Redesigning a nanobody against an HTH cro/C1-type domain protein

The starting design is a 126-residue nanobody modelled against a largely helical face of an HTH cro/C1-type domain-containing protein from Lactobacillaceae.

The target sequence, possibly one domain of the protein: MEVIDTLATLHAERLKQGLSQRELADRIGMKQPQLAKIERLDSVPSFATLNRYAAGLGLKLKLSVIA

The starting nanobody: QVQLVESGGGLVQAGGSLRLSCAVSGRLSSNYIGGWFRQAPGKEREFVATIIGRSGKTLYADSVKGRFTISRDTAKNMVFLQMNSLKIEDTALYYCAVIPFGLGGGSGGYGDGDYWGQGTQVTVSS

Predicted complex (target, then binder):
């Protein structure tokens, strides 16, 4: 649940910044087809992958544990 | 596949209001990003607002924040844009976009704004 919401938020932020998938992929050292797979949520990305995505947008991710 | 139809555009005086609607048909889960984009003549398409279908979280361009409100009706597969305090510079063709996502959900191959409508014209006069 939270991974899906986090990715949707990051995707919306990329759109707001006017960045193409290729531009963001280049920024974070990733191939554009790999970024496209992440945004489609074809598989669950690792936290390291989410951090790379967020960093490319100038954002940070924070993990928290909730009851 | 998903089909989108925008409506609600028109001619309005500066300071006025319009409400845009986007009807989404076809197979669409609650896992989507709904959005509005606009393009004025001679300019590139620009981001206006997005809403995450499942959570309702919104994001706005700075130029419209506080004046525009994006919303959705999940039961009716609709996305809306309430536009208040309209300015002449808001004149543009407004596009609804839907970007499905989700594990095992819809079809693969999504890109930027995979599903787009034909646009609805908003013209703001002085």
């Amino acid at each position: 649940m939270e991974v899906i919401d986090t990715l949707a938020t990051l995707h919306a932020e990329r759109l707001k910044q006017g960045l193409s998938q290729r531009e963001l992929a280049d920024r974070i050292g990733m191939k554009q087809p790999q970024l496209a797979k992440i945004e489609r949520l074809d598989s669950v990305p690792s936290f390291a992958t989410l951090n790379r995505y967020a960093a490319g947008l100038g954002l940070k991710l924070k993990l928290s544990v909730i009851a | 596949q998903v089909q989108l139809v925008e409506s609600g555009g028109g001619l309005v005086q500066a300071g006025g209001s319009l409400r845009l609607s986007c009807a989404v048909s076809g197979r669409l889960s609650s896992n989507y990003i709904g959005g509005w984009f606009r393009q004025a003549p001679g300019k590139e398409r620009e981001f206006v607002a997005t809403i995450i279908g499942r959570s309702g979280k919104t994001l706005y361009a700075d130029s419209v924040k506080g004046r525009f409100t994006i919303s959705r009706d999940t039961a009716k597969n609709m996305v809306f844009l309430q536009m208040n305090s309209l300015k002449i510079e808001d004149t543009a063709l407004y596009y609804c976009a839907v970007i499905p996502f989700g594990l095992g959900g819809g079809s693969g191959g999504y890109g930027d704004g995979d599903y787009w409508g034909q646009g609805t014209q908003v013209t703001v006069s002085s």

All structures here are computed rather than measured, as is every judgment of whether a swap raises, lowers or preserves binding. Numbering runs sequentially along each chain, not by an antibody scheme, and residues belong to the nanobody unless labelled as the target's.

CDR1 residue I33 rests on target A8 and H11. In CDR2, I52 covers target A8 and T9, L59 lies across target A12, E13 and K16, and R54 forms a salt bridge with target D5 and a hydrogen bond to the backbone of target M1. CDR3 places F101 against target I4, A8 and L41. From the framework, F37 and F47 meet target L15, while F47, the Y60 backbone and the D62 carboxylate engage target K16. This design is the first parent sequence, the running best on which variants are built.

S55->T/G111->P appears, in the prediction, to improve binding. In CDR2, S55 only grazes target D5, whereas threonine, with its extra methyl group, packs against it. Position 111 in CDR3 has no stable contact either way, though proline may stiffen the loop. Either swap could be responsible, and both enter the parent sequence.

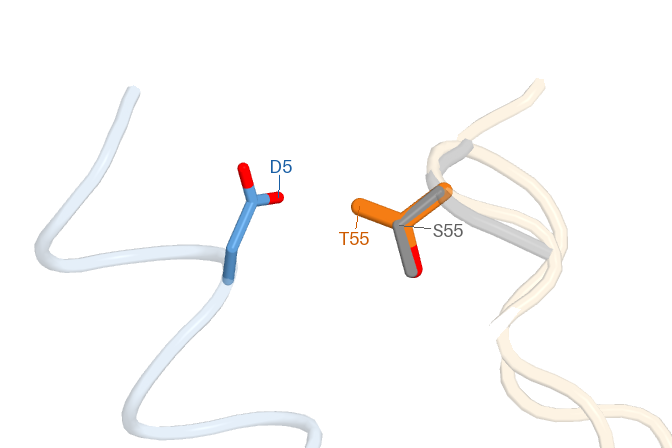
S55->T beside target D5, with the old side chain gray, the new one orange and target residues blue. In every panel, a dashed line is a polar contact in that particular model; only those that persist from model to model count as bonds in the text.

In the I33->V/R54->D/K57->E/L59->W variant, the predicted interaction is greatly weakened. No reliable pose emerges, so only the old contacts offer clues. Aspartate at 54 would face target D5 with a like charge, and tryptophan may be too bulky where L59 lies over target A12. The swaps also shorten I33 and reverse the charge of K57, which rests on target T9. The parent sequence stays.

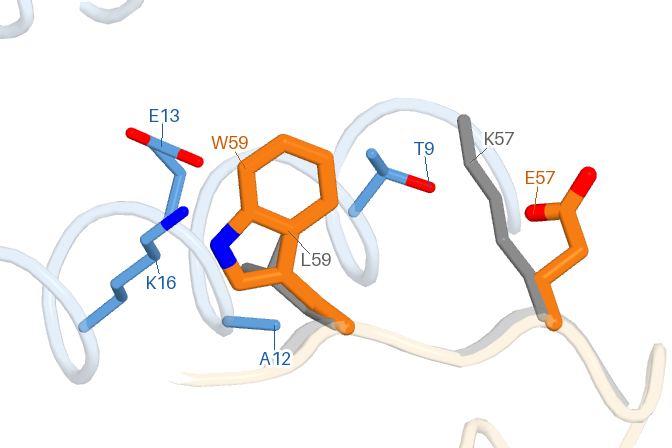
L59->W and K57->E laid onto the earlier pose, with target T9, A12, E13 and K16.

Variant T50->P/G102->D is predicted to be strongly affinity-lowering and is dropped. It cannot be placed with confidence. T50 lightly touches target A12 and L15, and proline could distort its strand. G102 makes a backbone-to-backbone hydrogen bond with target R40, which may need a conformation that glycine adopts more easily than aspartate.

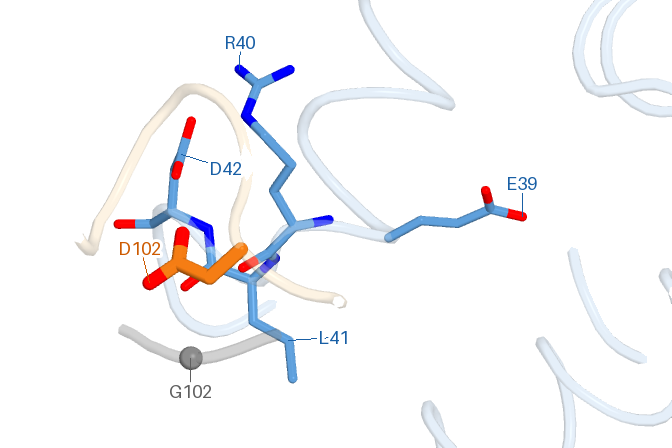
G102->D laid onto the earlier pose, with target E39, R40, L41 and D42.

Y110->N/D114->I is predicted to improve binding, and both swaps are carried forward. Neither residue at 110 holds a contact. D114 has none either, but isoleucine brushes target L15, and the unchanged I99 now packs against target H11. Removing a charge beside a hydrophobic patch plausibly helps, although the two swaps are not separated.

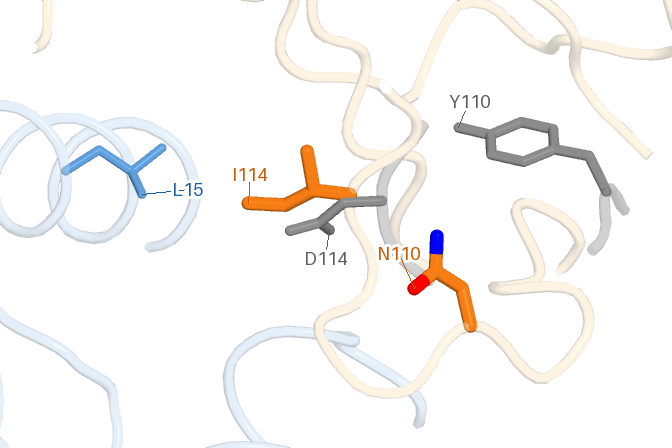
D114->I and Y110->N, with target L15.

In the I99->V/F101->L variant, the computed interaction is preserved. Both side chains shrink: V99 only skims target H11, and L101 keeps target L41 while giving up target I4 and A8. I33 also leaves target A8. These contacts seem dispensable here, but with no gain the parent sequence stands.

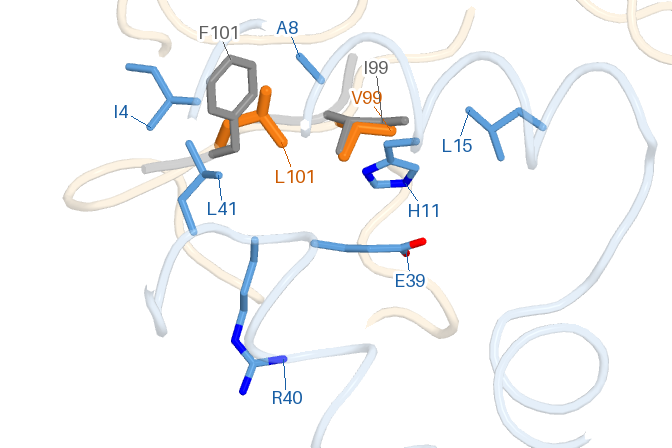
F101->L and I99->V, with target I4, A8, H11, L15, E39, R40 and L41.

Variant F101->L/S107->Y is predicted to be affinity-preserving and is not adopted. Leucine again retains only target L41. Tyrosine loses the faint contact of S107 with target R40, while R54 gains a salt bridge with target E2. An aromatic ring at 101 again looks optional.

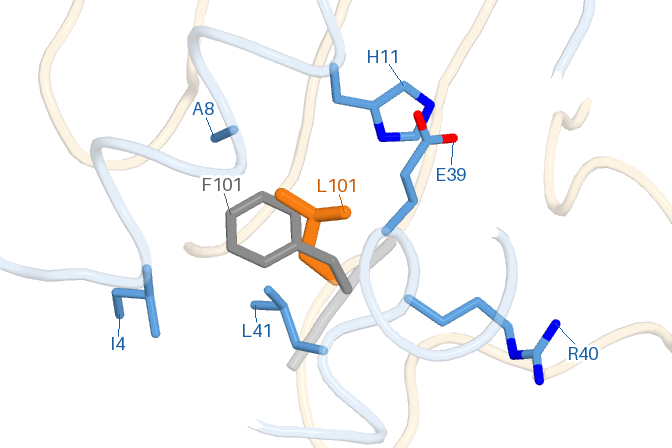
F101->L, with target I4, A8, H11, E39, R40 and L41.

I33->Y/T50->S/I99->N/L103->W appears to impair modelled binding severely and is discarded. The pose shifts. Position 33 moves from target A8 and H11 to target A12 and L15. N99 loses target H11, which W103 takes up, whereas L103 only grazed target L41. Position 50 still skims target A12. D112 gains a salt bridge with target R14, but F47 loses target L15, D62 loses target K16 and F101 loses target I4. The larger aromatics may be pushing the nanobody out of its seat.

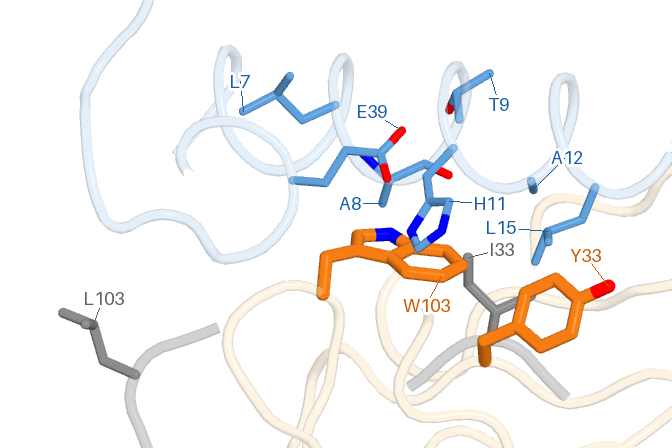
L103->W and I33->Y, with the old binder laid onto the new pose beside target L7, A8, T9, H11, A12, L15 and E39.

In the N31->L/I99->V/F101->L/G108->P variant, the predicted interaction is strengthened, and all four swaps join the parent sequence. Unlike N31, L31 reaches the hydrophobic target I4 and L41, if lightly. Position 108 remains without a stable contact. V99 skims target H11 and L15, L101 keeps only target L41, I33 gains target A12, and D62 loses its salt bridge. Because the swaps at 99 and 101 were neutral as a pair, the gain probably involves L31, loop stiffening by P108, or both.

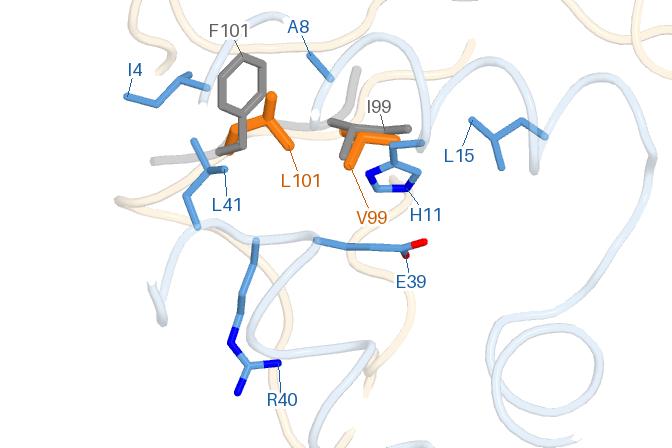
F101->L and I99->V, shown against target I4, A8, H11, L15, E39, R40 and L41.

Variant G106->Q/D112->L is computed to be strongly affinity-lowering and is set aside. Position 106 trades a glancing contact with target R40 for one with target D42. Position 112 still brushes target Q21 but no longer target R14. Such small changes do not explain so large a loss, though glycine's flexibility or aspartate's charge may matter.

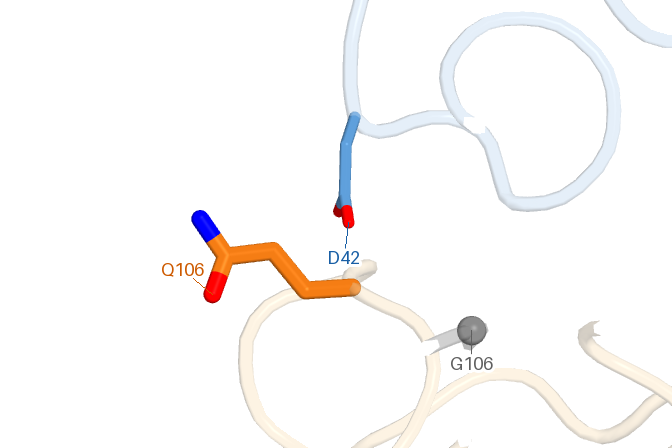
G106->Q, with the old binder laid onto the new pose beside target D42.

K57->V/V99->T/L103->G/P111->D is expected to impair binding greatly, so none of it is kept. V57 loses target T9, I33 loses target A12, and the G102 hydrogen bond to target R40 disappears, perhaps because a neighbouring glycine loosens the loop. Firmer packing of T99 on target H11 apparently cannot compensate, nor can light contacts from G103 to target R40 and D42 and from D111 to target Q21 and A36.

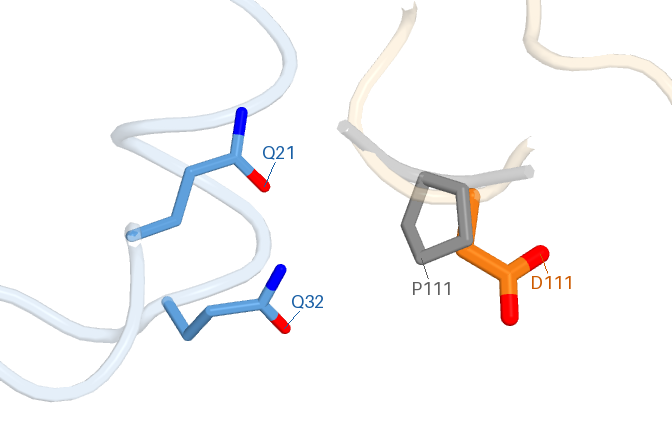
P111->D, with target Q21 and Q32.

In the T55->I/P111->Q variant, the modelled interaction is preserved, and the parent sequence is unchanged. Isoleucine sits on target D5 as threonine does, suggesting that the hydroxyl is unnecessary. Glutamine gives up proline's slight contacts with target Q21, Q32 and A36, and R54 moves its packing from target M1 to target I4. Proline at 111 therefore seems replaceable.

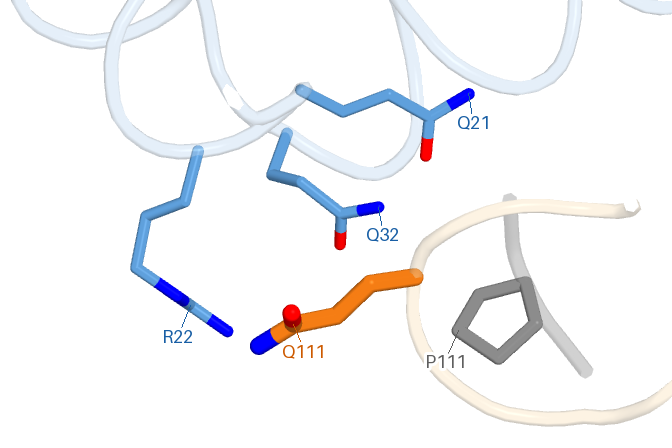
P111->Q, with target Q21, R22 and Q32.

Variant L101->F/P111->L is predicted to be affinity-lowering and is not retained. Phenylalanine regains target I4 alongside target L41, and the L111 backbone hydrogen-bonds to target R40. However, G102 loses its own bond to that residue and I33 leaves target A12. The new contacts may come at the expense of a better loop arrangement.

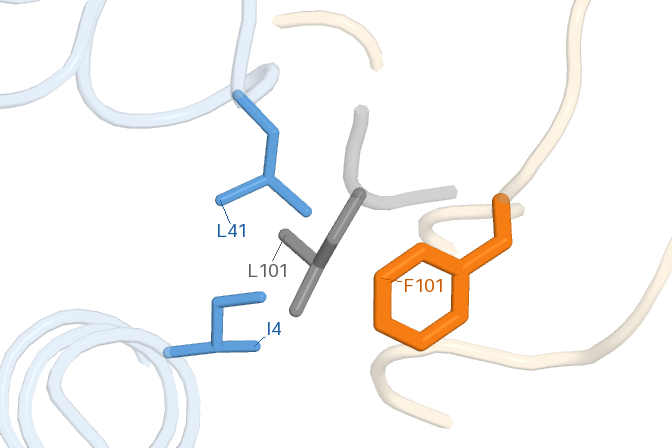
L101->F, with the old binder laid onto the new pose beside target I4 and L41.

L101->G/P111->W appears, in the prediction, to impair binding and is dropped. Tryptophan packs against target Q32 and A36, which proline only brushed, and its backbone bonds to target Q21. Glycine abandons target L41 and merely grazes target R40. V99 settles on target H11, and D112 pairs with target R14 but also nears the like-charged target E39. Lost hydrophobic packing and this repulsion may outweigh the gains.

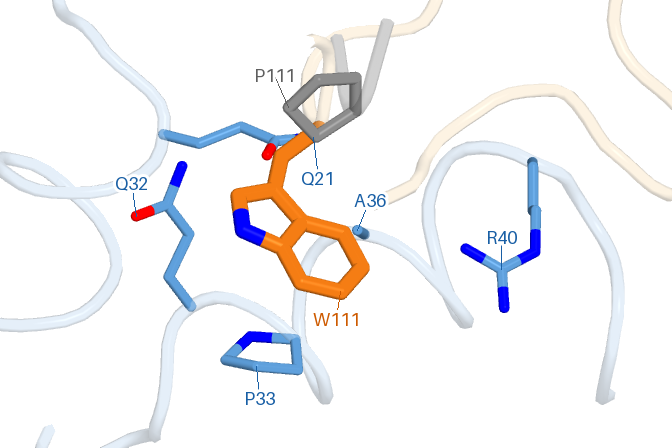
P111->W, with target Q21, Q32, P33, A36 and R40.

In the P111->G/I114->F variant, the computed interaction is greatly weakened, and the parent sequence stays. Glycine loses proline's light contacts, phenylalanine presses more fully on target L15 than isoleucine does, and I33 loses target A12. A looser loop or crowding by the ring could be at fault, but the contacts do not settle which.

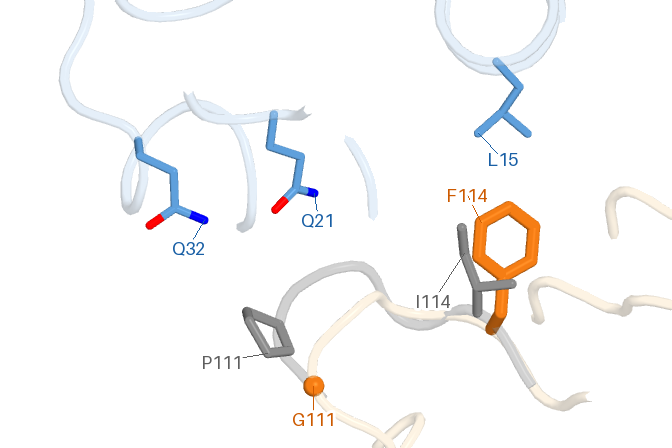
P111->G and I114->F, with target L15, Q21 and Q32.

Variant L31->P/I33->L/T50->I/I52->P is predicted to be strongly affinity-lowering and is discarded. It has no dependable pose. In the parent sequence, I33 covers target H11 and A12 and I52 covers target A8 and T9, with lighter contacts from L31 and T50. Reshaping these side chains while prolines constrain both CDR1 and CDR2 probably spoils the fit to the helix.

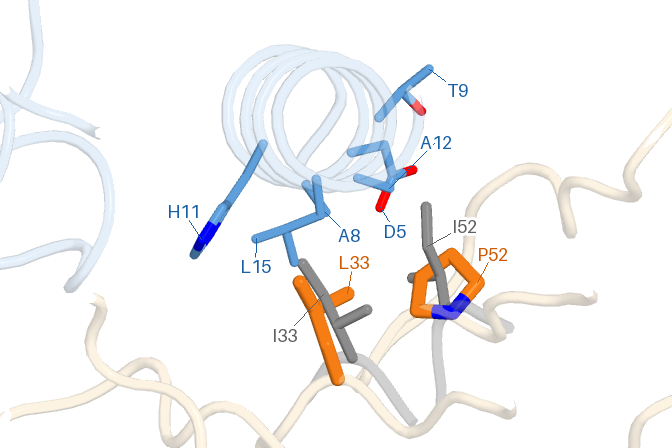
I33->L and I52->P, with target D5, A8, T9, H11, A12 and L15.

I52->M/R54->L/L101->V/D112->N is expected to impair binding severely and is not kept. Its placement is uncertain. Leucine cannot reproduce the R54 salt bridge with target D5, methionine may fit target A8 and T9 less snugly, valine may fall short of target L41, and asparagine removes a charge near target R14.

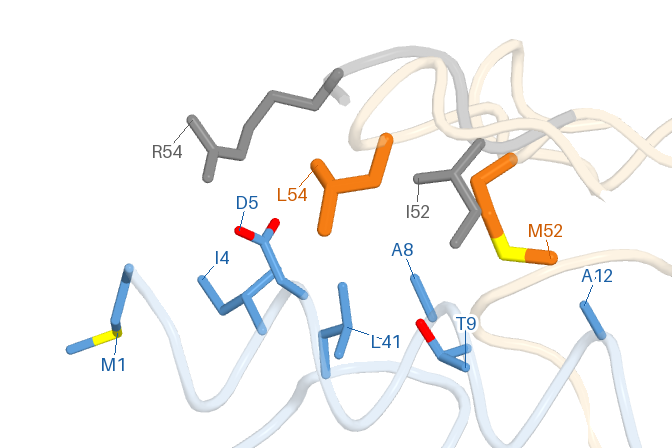
I52->M and R54->L, with target M1, I4, D5, A8, T9, A12 and L41.

In the L59->K/D112->T variant, the predicted interaction is greatly weakened, and neither swap is adopted. No trustworthy pose is found. Lysine replaces a leucine lying on target A12 and E13, and may bring positive charge too near target K16. Threonine removes the carboxylate that brushes target R14 and Q21. Either could contribute.

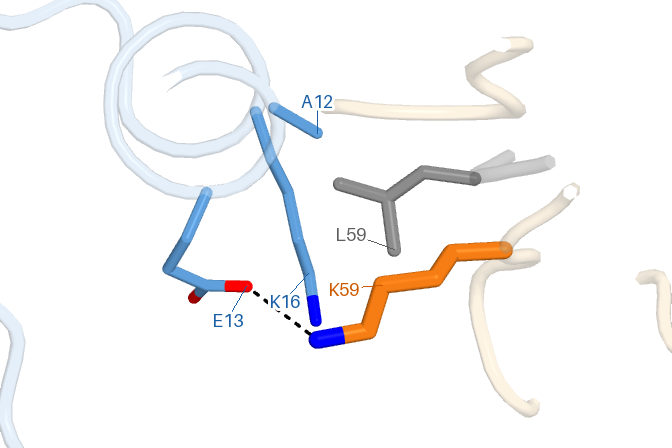
L59->K, with target A12, E13 and K16.

The best design overall carries N31->L/S55->T/I99->V/F101->L/G108->P/Y110->N/G111->P/D114->I. It is predicted to bind far better than the starting design, and its interface is modelled with confidence.

Its sequence: QVQLVESGGGLVQAGGSLRLSCAVSGRLSSLYIGGWFRQAPGKEREFVATIIGRTGKTLYADSVKGRFTISRDTAKNMVFLQMNSLKIEDTALYYCAVVPLGLGGGSPGNPDGIYWGQGTQVTVSS

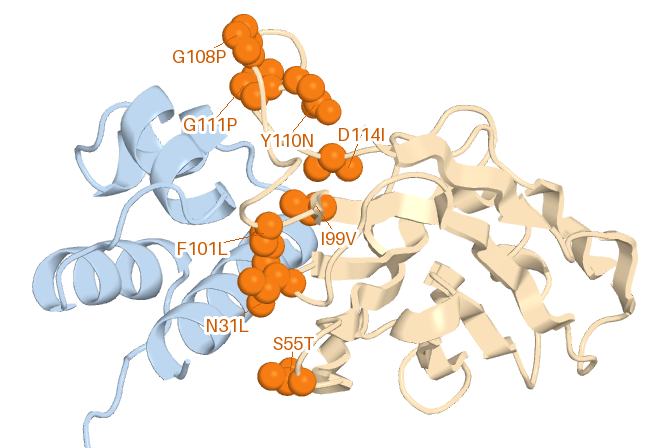
The whole final complex, with the target pale blue, the nanobody pale orange and side chains that differ from the start as orange spheres.

Against this target, the predictions favor a close hydrophobic fit along the helix: I33 on target H11 and A12, I52 on target A8 and T9, L59 on target A12 and E13, and the aromatic F47 on target L15 and K16. Around that core they favor a positive R54 paired with target D5, a branched threonine or isoleucine at 55, K57 against target T9, and leucine or phenylalanine at 101 on target L41. Backbone hydrogen bonds from Y60 to target K16 and from G102 to target R40 complete the interface. Aliphatic residues at 31 and 114 and prolines at 108 and 111 accompany predicted gains, though none is tested alone.

The predictions disfavor variants with prolines at 50 or 52, large aromatics at 33, 59, 103 or 114, no side chain at 101, or replacements of R54, G102 or D112. Each warning comes from combined swaps, so it marks a risk without proving a cause. Added bulk and new contacts are not enough in themselves, and the favored designs keep the helix packing and its polar anchors in place.